# Reshaping a nanobody's contacts with a cupin domain

The surface this nanobody covers is a patchwork of strands and loops, mixing nonpolar and charged side chains. It belongs to the target, an (S)-ureidoglycine aminohydrolase cupin domain-containing protein from Actinomycetes. All structures and binding effects here are computed, not measured, and may be mistaken.

Target sequence: MTISDVQVLAKGEGVAVIPPPTDYAEVSPGWREVEHRARLEVPGALAAAWEGVPGSVRIPRWPYHEVCVLLRGRVAIEDAEGGRREFGAGESFLVPAGFDGWWHTLEATEKIFVAIPGGAA

Starting binder sequence: EVQLVESGGGLVQAGGSLRLSCAASGFTFSLRTMYWYRQAPGKQRVVVASINSGGGTNYSNSVKGRFTISRDNAKNTVYLQMNSLKPEDTAVYYCARDKSKLNVFEYHWGQGTQVTVSS

Predicted complex (target, then binder):
């Protein structure tokens, strides 16, 4: 491997994937997102830049451990009992695999995320 | 049931061309990002090209300028046009659907088609 195999994680880089809204248990009207996935194919990881507009998605069982680093905007994570935490630009957090809850994009947001398969299933 | 069937592989002289096809069924093809991977003998499987639902493409540096991925949503088919082939392109080529954001353990691969480039 060489420096040419090092991949930039940014809007406009890598593979732009638009997850179909039907992949979510529930999705608010007008939900929009784009994942800019690294072309790096390694077992057990997905790294991407992400952009989204205000809206919400229901994820009854988070399918992987997700490390998020917010670059711009604001989001909230809400559990099934209504407990909620907000995060803004410059903050980082991990949503563990199996988490039952909601992702809320509160403002136009950009993040970097890494998805790591967990034992949640 | 998701099915992906690759075709169009074969033996070709260096500098030649091949066109691979992948017929897809069992999912809403127009909504998914499609990939071509390849696996050379004794090597790991690697992405060479992708095309998203909006038609945006991406290529590995080793094939950029020589390979072109395309899709026909009416026929549920993704293609790989391979030009200026080199012996280094010898591999089994696999068509793949994107991993669902909500199910990263579900791999959707075709059976593969062999491409052999002789000098």
């Amino acid at each position: 491997m060489t420096i040419s195999d090092v991949q930039v994680l940014a809007k406009g880089e890598g593979v732009a994937v638009i997850p179909p809204p039907t992949d979510y248990a529930e999705v608010s009207p007008g939900w929009r997102e784009v994942e800019h996935r690294a072309r790096l194919e390694v077992p057990g990881a997905l790294a991407a830049a992400w952009e989204g507009v205000p809206g919400s998605v229901r994820i009854p069982r988070w399918p992987y451990h997700e490390v998020c680093v917010l670059l711009r905007g604001r989001v909230a994570i809400e559990d099934a009992e209504g407990g909620r935490r907000e995060f803004g630009a410059g903050e980082s957090f991990l949503v563990p695999a199996g988490f039952d809850g909601w992702w809320h994009t509160l403002e136009a947001t950009e993040k970097i995320f890494v998805a790591i398969p967990g034992g949640a299933a | 049931e998701v099915q992906l069937v690759e075709s169009g592989g074969g033996l070709v002289q260096a500098g030649g061309s091949l066109r691979l096809s992948c017929a897809a069924s069992g999912f809403t093809f127009s909504l998914r990002t499609m990939y071509w991977y390849r696996q050379a003998p004794g090597k790991q499987r690697v992405v060479v090209a992708s095309i998203n639902s909006g038609g945006g493409t991406n290529y590995s540096n080793s094939v950029k300028g020589r390979f072109t991925i395309s899709r026909d949503n009416a026929k549920n088919t993704v293609y790989l046009q391979m030009n200026s082939l080199k012996p280094e392109d010898t591999a089994v080529y696999y068509c793949a659907r994107d991993k669902s954001k909500l199910n990263v353990f579900e791999y959707h691969w075709g059976q593969g088609t062999q491409v052999t480039v002789s000098s």

Numbering is sequential along each chain. Replaced residues always belong to the binder, and the partners they touch belong to the target. Each variant is compared with the reference, the best design so far.

## 1. Asn58 to Tyr and Lys101 to Arg

Asn58, in CDR2, hydrogen-bonds to target Arg39 and the Gly14 backbone. Lys101, in CDR3, rests on Pro19 and Tyr24 and forms salt bridges with Glu33 and Glu35. With both replacements, binding is expected to increase relative to the starting design.

Tyr58 keeps a bond to Arg39 and lies against Val15. Arg101 pairs with Glu35 and Glu66 and hydrogen-bonds to Tyr24, Tyr64 and the Asp23 backbone. Either the added packing or the richer polar network could be responsible. This variant becomes the reference.

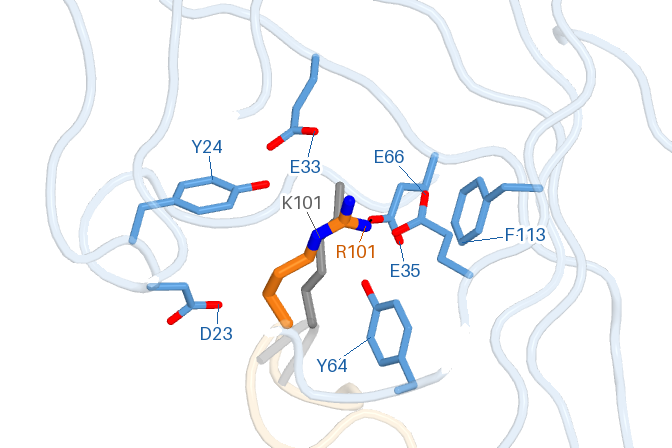
Lys101 to Arg near target Asp23, Tyr24, Glu35, Tyr64 and Glu66, with the old side chain gray, the new one orange and target residues blue. Only one of the repeated predictions is pictured each time, with dashes for its possible hydrogen bonds; the text counts only contacts that most of the models share.

## 2. Thr33 to Val and Tyr58 to Asp

Thr33, in CDR1, grazes target Ala16 and Val17, while Tyr58 contacts Val15 and Arg39. The binder is altered at both sites, and its predicted grip tightens greatly.

Val33 settles against Val17, and Asp58 forms a salt bridge with Arg39, which also gains a hydrogen bond to the binder's Tyr59 backbone. Both the nonpolar match and the charge pair plausibly help, though their shares cannot be separated. Both replacements carry forward.

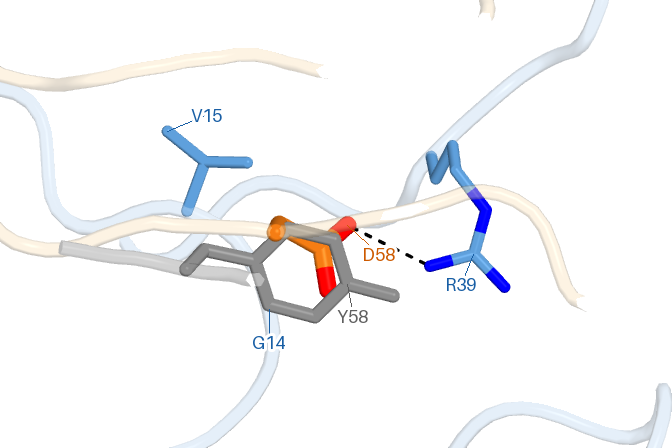
Tyr58 to Asp beside target Gly14, Val15 and Arg39.

## 3. Ser50 to Gly and Phe105 to Tyr

Ser50, in CDR2, just reaches target Val15. Phe105, in CDR3, nestles among Gly44, Ala45, Leu46, Tyr64, Ala115 and Pro117. Under these replacements, computed affinity moves sharply downward.

Tyr105 bonds to the Gly118 backbone but keeps only Gly44 and Pro117 of its old partners, and Gly50 makes no lasting contact. The hydroxyl may displace the ring from its nonpolar seat, although glycine could also loosen CDR2.

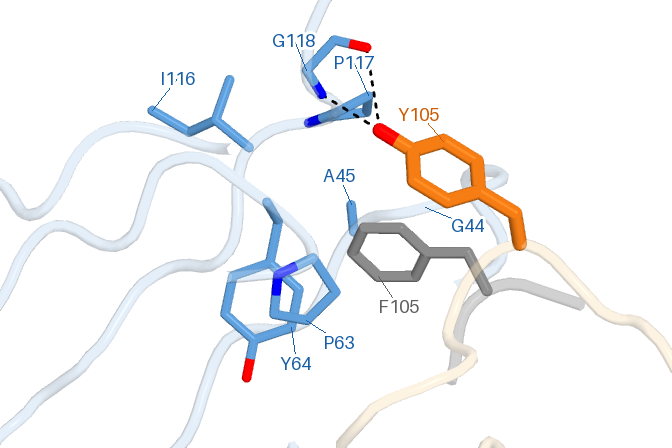
Phe105 to Tyr among target Gly44, Ala45, Tyr64, Pro117 and Gly118.

## 4. Arg101 to Lys

Arg101 lies against target Pro19, Asp23 and Tyr24, pairs with Glu35, and hydrogen-bonds to Tyr64 and Asp23. Once lysine takes its place, binding is expected to decrease greatly relative to the reference.

Lys101 pairs with Glu33 and Glu35 but lacks both hydrogen bonds, and the binder's Leu102 loses target Pro63. Positive charge alone appears insufficient here.

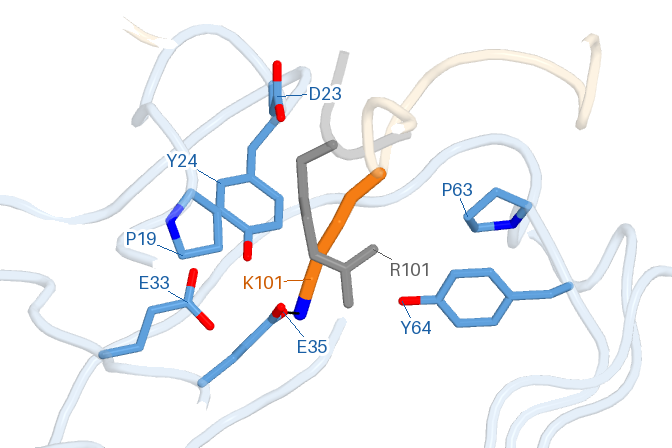
Arg101 to Lys near target Asp23, Tyr24, Glu33, Glu35 and Tyr64.

## 5. Asn52 to Ser

Asn52, in CDR2, hydrogen-bonds to the backbone of target Ala16. The side chain is shortened to serine, and the binder's modelled grip loosens.

Ser52 only brushes Ala16, probably because its hydroxyl cannot span the gap that the amide bridged.

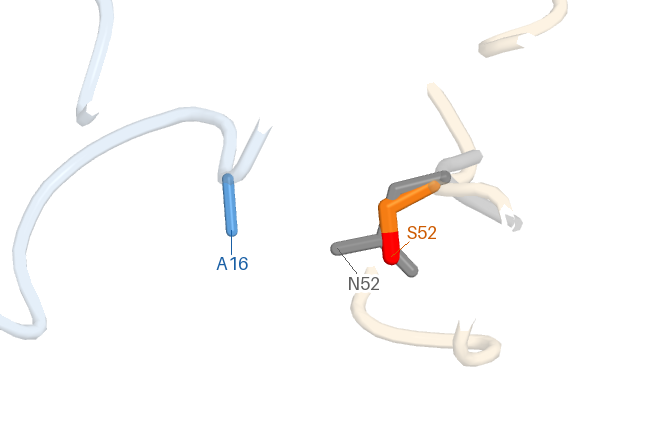
Asn52 to Ser beside target Ala16.

## 6. Asp58 to Ser and Arg101 to Glu

Asp58 and Arg101 form salt bridges with target Arg39 and Glu35, respectively. Under this pair of replacements, predicted affinity falls steeply.

The variant has no reliable bound arrangement, so its contacts cannot be read. Presumably it suffers from removing one charge pair while placing an acid near the target's acidic Glu35.

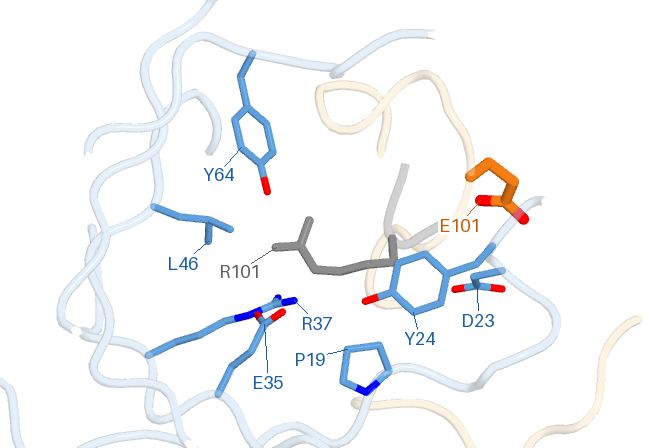
Arg101 to Glu, laid onto the reference's pose, near target Asp23, Glu35, Arg37 and Tyr64.

## 7. Leu102 to Asp and Glu106 to Leu

In CDR3, Leu102 sits against target Tyr24 and Pro63, while Glu106 has no regular partner. With both replaced, binding is expected to drop far below that of the reference.

Neither new residue holds a contact, and the binder's Arg101 loses its backbone bond with target Asp23. Burying a carboxylate against nonpolar rings is costly, which makes Asp102 the likelier cause, though it is not tested alone.

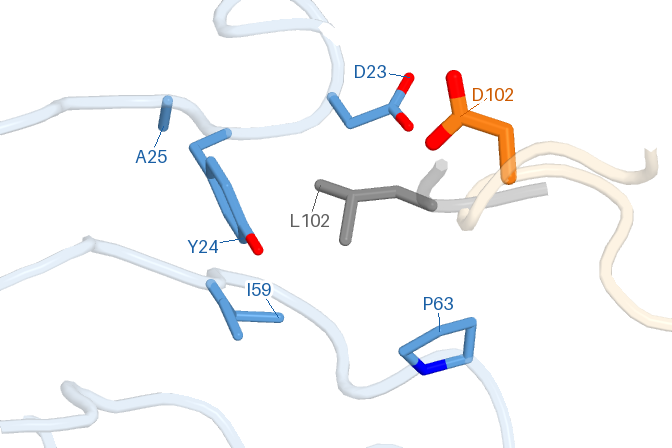
Leu102 to Asp near target Tyr24, Ile59 and Pro63.

## 8. Tyr59 to Trp and Leu102 to Val

Tyr59, in CDR2, bonds through its backbone to target Arg39, and Leu102 leans on Tyr24 and Pro63. The binder takes both replacements, and its predicted grip becomes much looser.

Trp59 loses the bond, and Val102 only skims Asp23 and Pro63. Valine may be too short for this site, and the bulky indole may shift the CDR2 backbone.

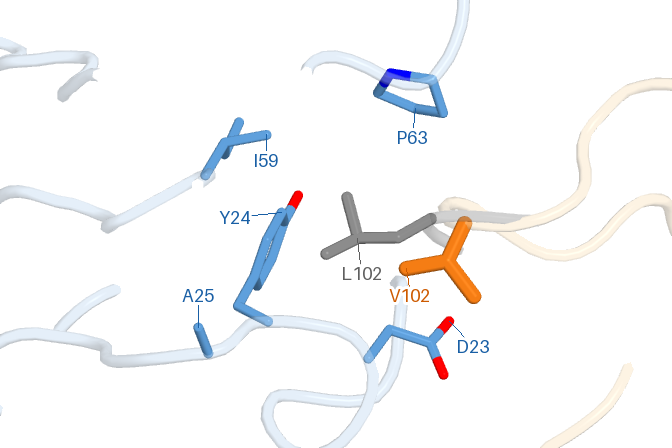
Leu102 to Val near target Asp23, Tyr24 and Pro63.

## 9. Ser100 to Gly and Arg101 to Lys

Ser100, in CDR3, touches target Asp23, next to the links from Arg101 to Asp23, Glu35 and Tyr64. Under these replacements, computed affinity hardly moves, and the reference stays.

Gly100 has little contact, but Lys101 now preserves all three links, unlike in variant 4. Glycine's flexibility may let lysine reach them, suggesting that the bonding pattern matters more than which basic residue supplies it.

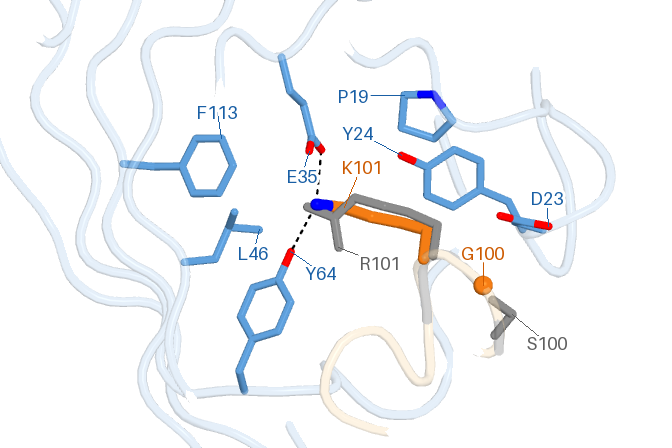
Ser100 to Gly and Arg101 to Lys near target Asp23, Tyr24, Glu35 and Tyr64.

## 10. Lys99 to Gln and Leu102 to Met

Lys99, in CDR3, has no persistent partner in the reference, while Leu102 meets target Tyr24 and Pro63. In this variant, binding is expected to decrease.

Gln99 grazes Arg37, and Met102 keeps both partners and adds Ile59. Elsewhere, the binder's Tyr59 and Ser100 lose target Arg39 and Asp23, respectively. A small shift of the binder may outweigh the extra packing, but the cause is unclear.

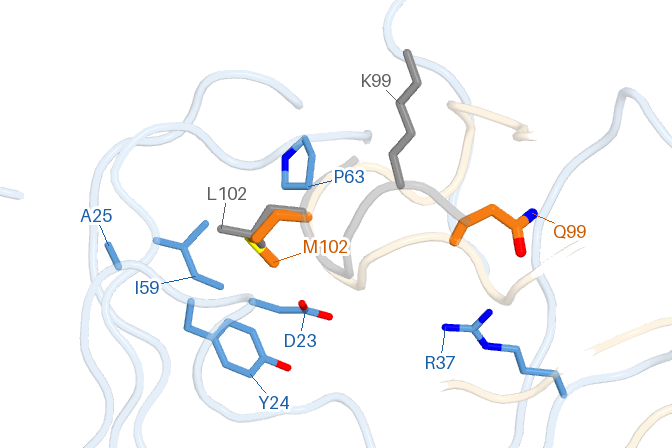
Lys99 to Gln and Leu102 to Met near target Tyr24, Arg37, Ile59 and Pro63.

## 11. Arg101 to His and Leu102 to His

Arg101 pairs with target Glu35, and both residues rest on Tyr24. The binder receives two histidines, and its modelled grip weakens greatly.

His101 hydrogen-bonds to Glu35 and Tyr64 without a salt bridge, while His102 leaves Tyr24 and Pro63 for Asp23. Polar and mostly neutral, histidine seems a poor stand-in for either a long cation or an oily side chain.

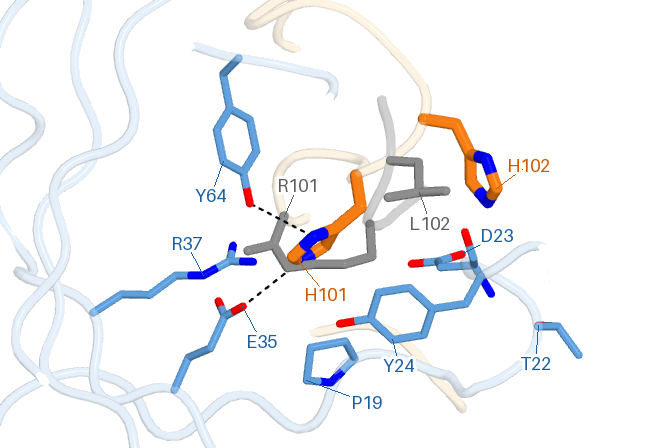
Arg101 to His and Leu102 to His near target Asp23, Tyr24, Glu35 and Tyr64.

## 12. Asp98 to Thr and Leu102 to Gly

Asp98, in CDR3, forms a salt bridge with target Arg37, and Leu102 covers Tyr24 and Pro63. Under these replacements, predicted affinity moves far downward.

The binder cannot be placed on the target with any certainty. Removing a charge and a nonpolar anchor together is a plausible cause, but no contacts are available to support it.

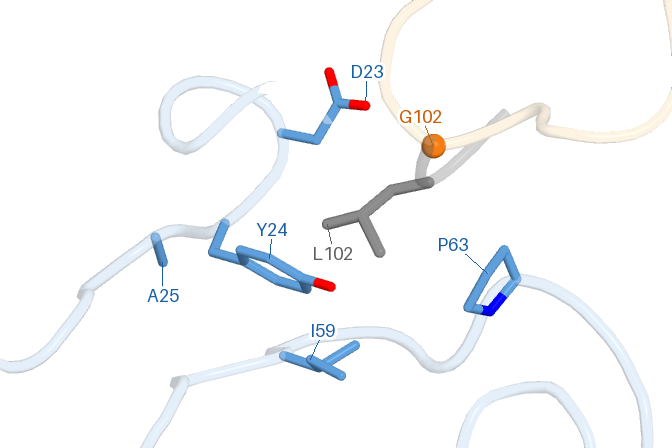
Leu102 to Gly with target Tyr24, Ile59 and Pro63.

## 13. Asp98 to Glu

The partner of Asp98 is target Arg37. Once the acid is lengthened by one carbon, binding is expected to increase relative to the reference.

Glu98 makes the same salt bridge, so the contacts do not explain the gain, though longer reach may allow a more relaxed geometry. This variant becomes the reference.

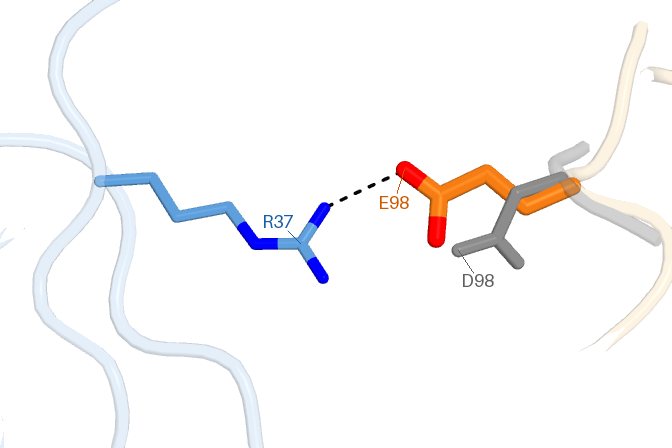
Asp98 to Glu beside target Arg37.

## 14. Ser50 to Tyr

Ser50 makes only glancing contact with target Val15. The binder is given a tyrosine here, and its predicted grip slackens.

Tyr50 presses on Val15 and Arg39, so lost contact is not the explanation. The ring may crowd Arg39 where it pairs with the binder's Asp58.

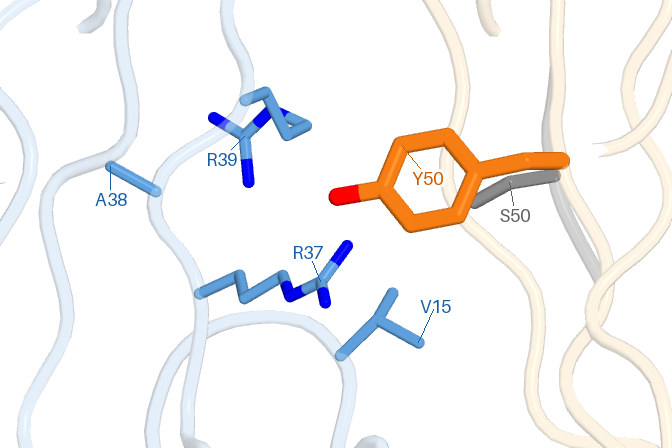
Ser50 to Tyr near target Val15, Arg37 and Arg39.

## 15. Phe105 to Trp

Phe105 occupies the patch that includes target Leu46, Tyr64, Ala115 and Pro117. Under this replacement, computed affinity moves downward.

Trp105 adds Pro43 and Ile116 but gives up Leu46. The larger ring perhaps spreads across the patch instead of fitting into it.

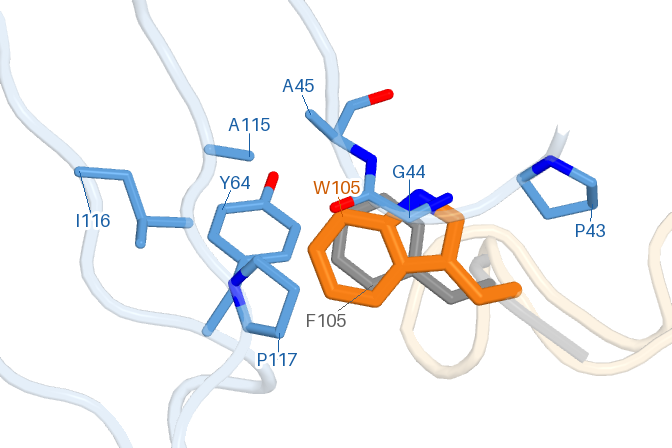
Phe105 to Trp among target Pro43, Tyr64, Ala115, Ile116 and Pro117.

## 16. Arg101 to Val

Arg101 runs along target Pro19, Asp23 and Tyr24 to reach Glu35 and Tyr64. With valine in its place, binding is expected to decrease greatly.

Val101 retains the packing and the backbone bond with Asp23 but reaches neither Glu35 nor Tyr64. Much of arginine's value therefore seems to lie in its charged, hydrogen-bonding tip.

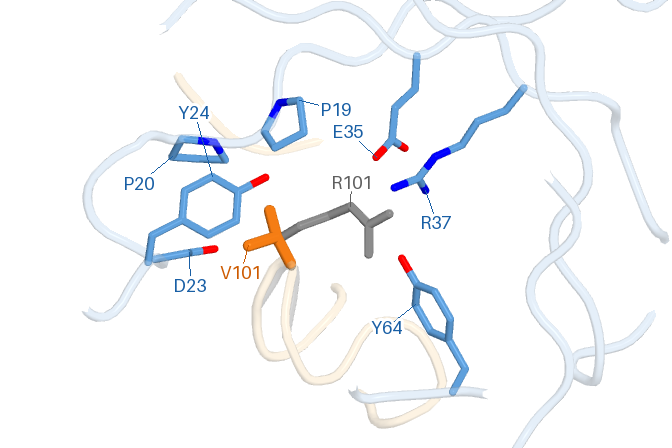
Arg101 to Val near target Pro19, Asp23, Tyr24, Glu35 and Tyr64.

## 17. Asn52 to Trp

Asn52 holds the backbone of target Ala16 by a hydrogen bond. The binder is altered to carry tryptophan, and its modelled grip loosens severely.

Trp52 still bonds to Ala16 and adds packing on Val15. However, the binder's Val47 and Tyr59 lose target Arg39, and its Tyr37 loses Pro43. The bulky ring may lever the neighbouring surface away.

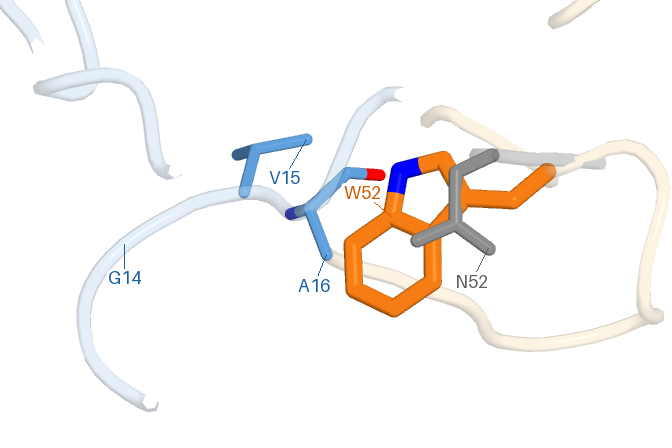
Asn52 to Trp beside target Gly14, Val15 and Ala16.

## What this target wants from a binder

The best design overall is variant 13, predicted to bind far better than the start. It carries Thr33 to Val, Asn58 to Asp, Asp98 to Glu and Lys101 to Arg.

Final binder sequence: EVQLVESGGGLVQAGGSLRLSCAASGFTFSLRVMYWYRQAPGKQRVVVASINSGGGTDYSNSVKGRFTISRDNAKNTVYLQMNSLKPEDTAVYYCAREKSRLNVFEYHWGQGTQVTVSS

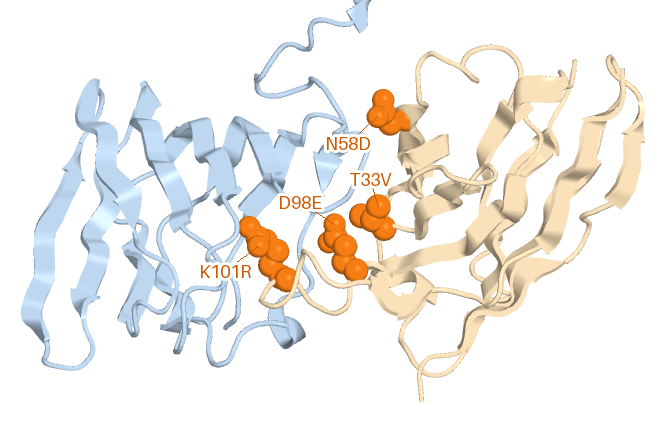
The whole final complex, with the target pale blue, the binder pale orange and the side chains that differ from the start as orange spheres.

The predictions favor complementary charges at three binder positions: Asp58 facing target Arg39, Glu98 facing Arg37, and Arg101 facing Glu35 while bonding to Tyr64. Lysine matches arginine at 101 only in the variant with glycine at 100.

They also favor nonpolar side chains of fitting size: Leu102 against target Tyr24 and Pro63, Phe105 among Leu46, Tyr64, Ala115 and Pro117, and probably Val33 against Val17. In CDR2, they prefer a small serine at 50 and an asparagine at 52 to reach the target's Ala16 backbone.

The choices to avoid, by these predictions, are neutral or acidic residues at 101, large aromatics at 50 and 52, and a bigger ring at 105. Short or polar residues at 102 also fare poorly, though always alongside another replacement. On this surface, touching more of the target does not by itself improve predicted binding.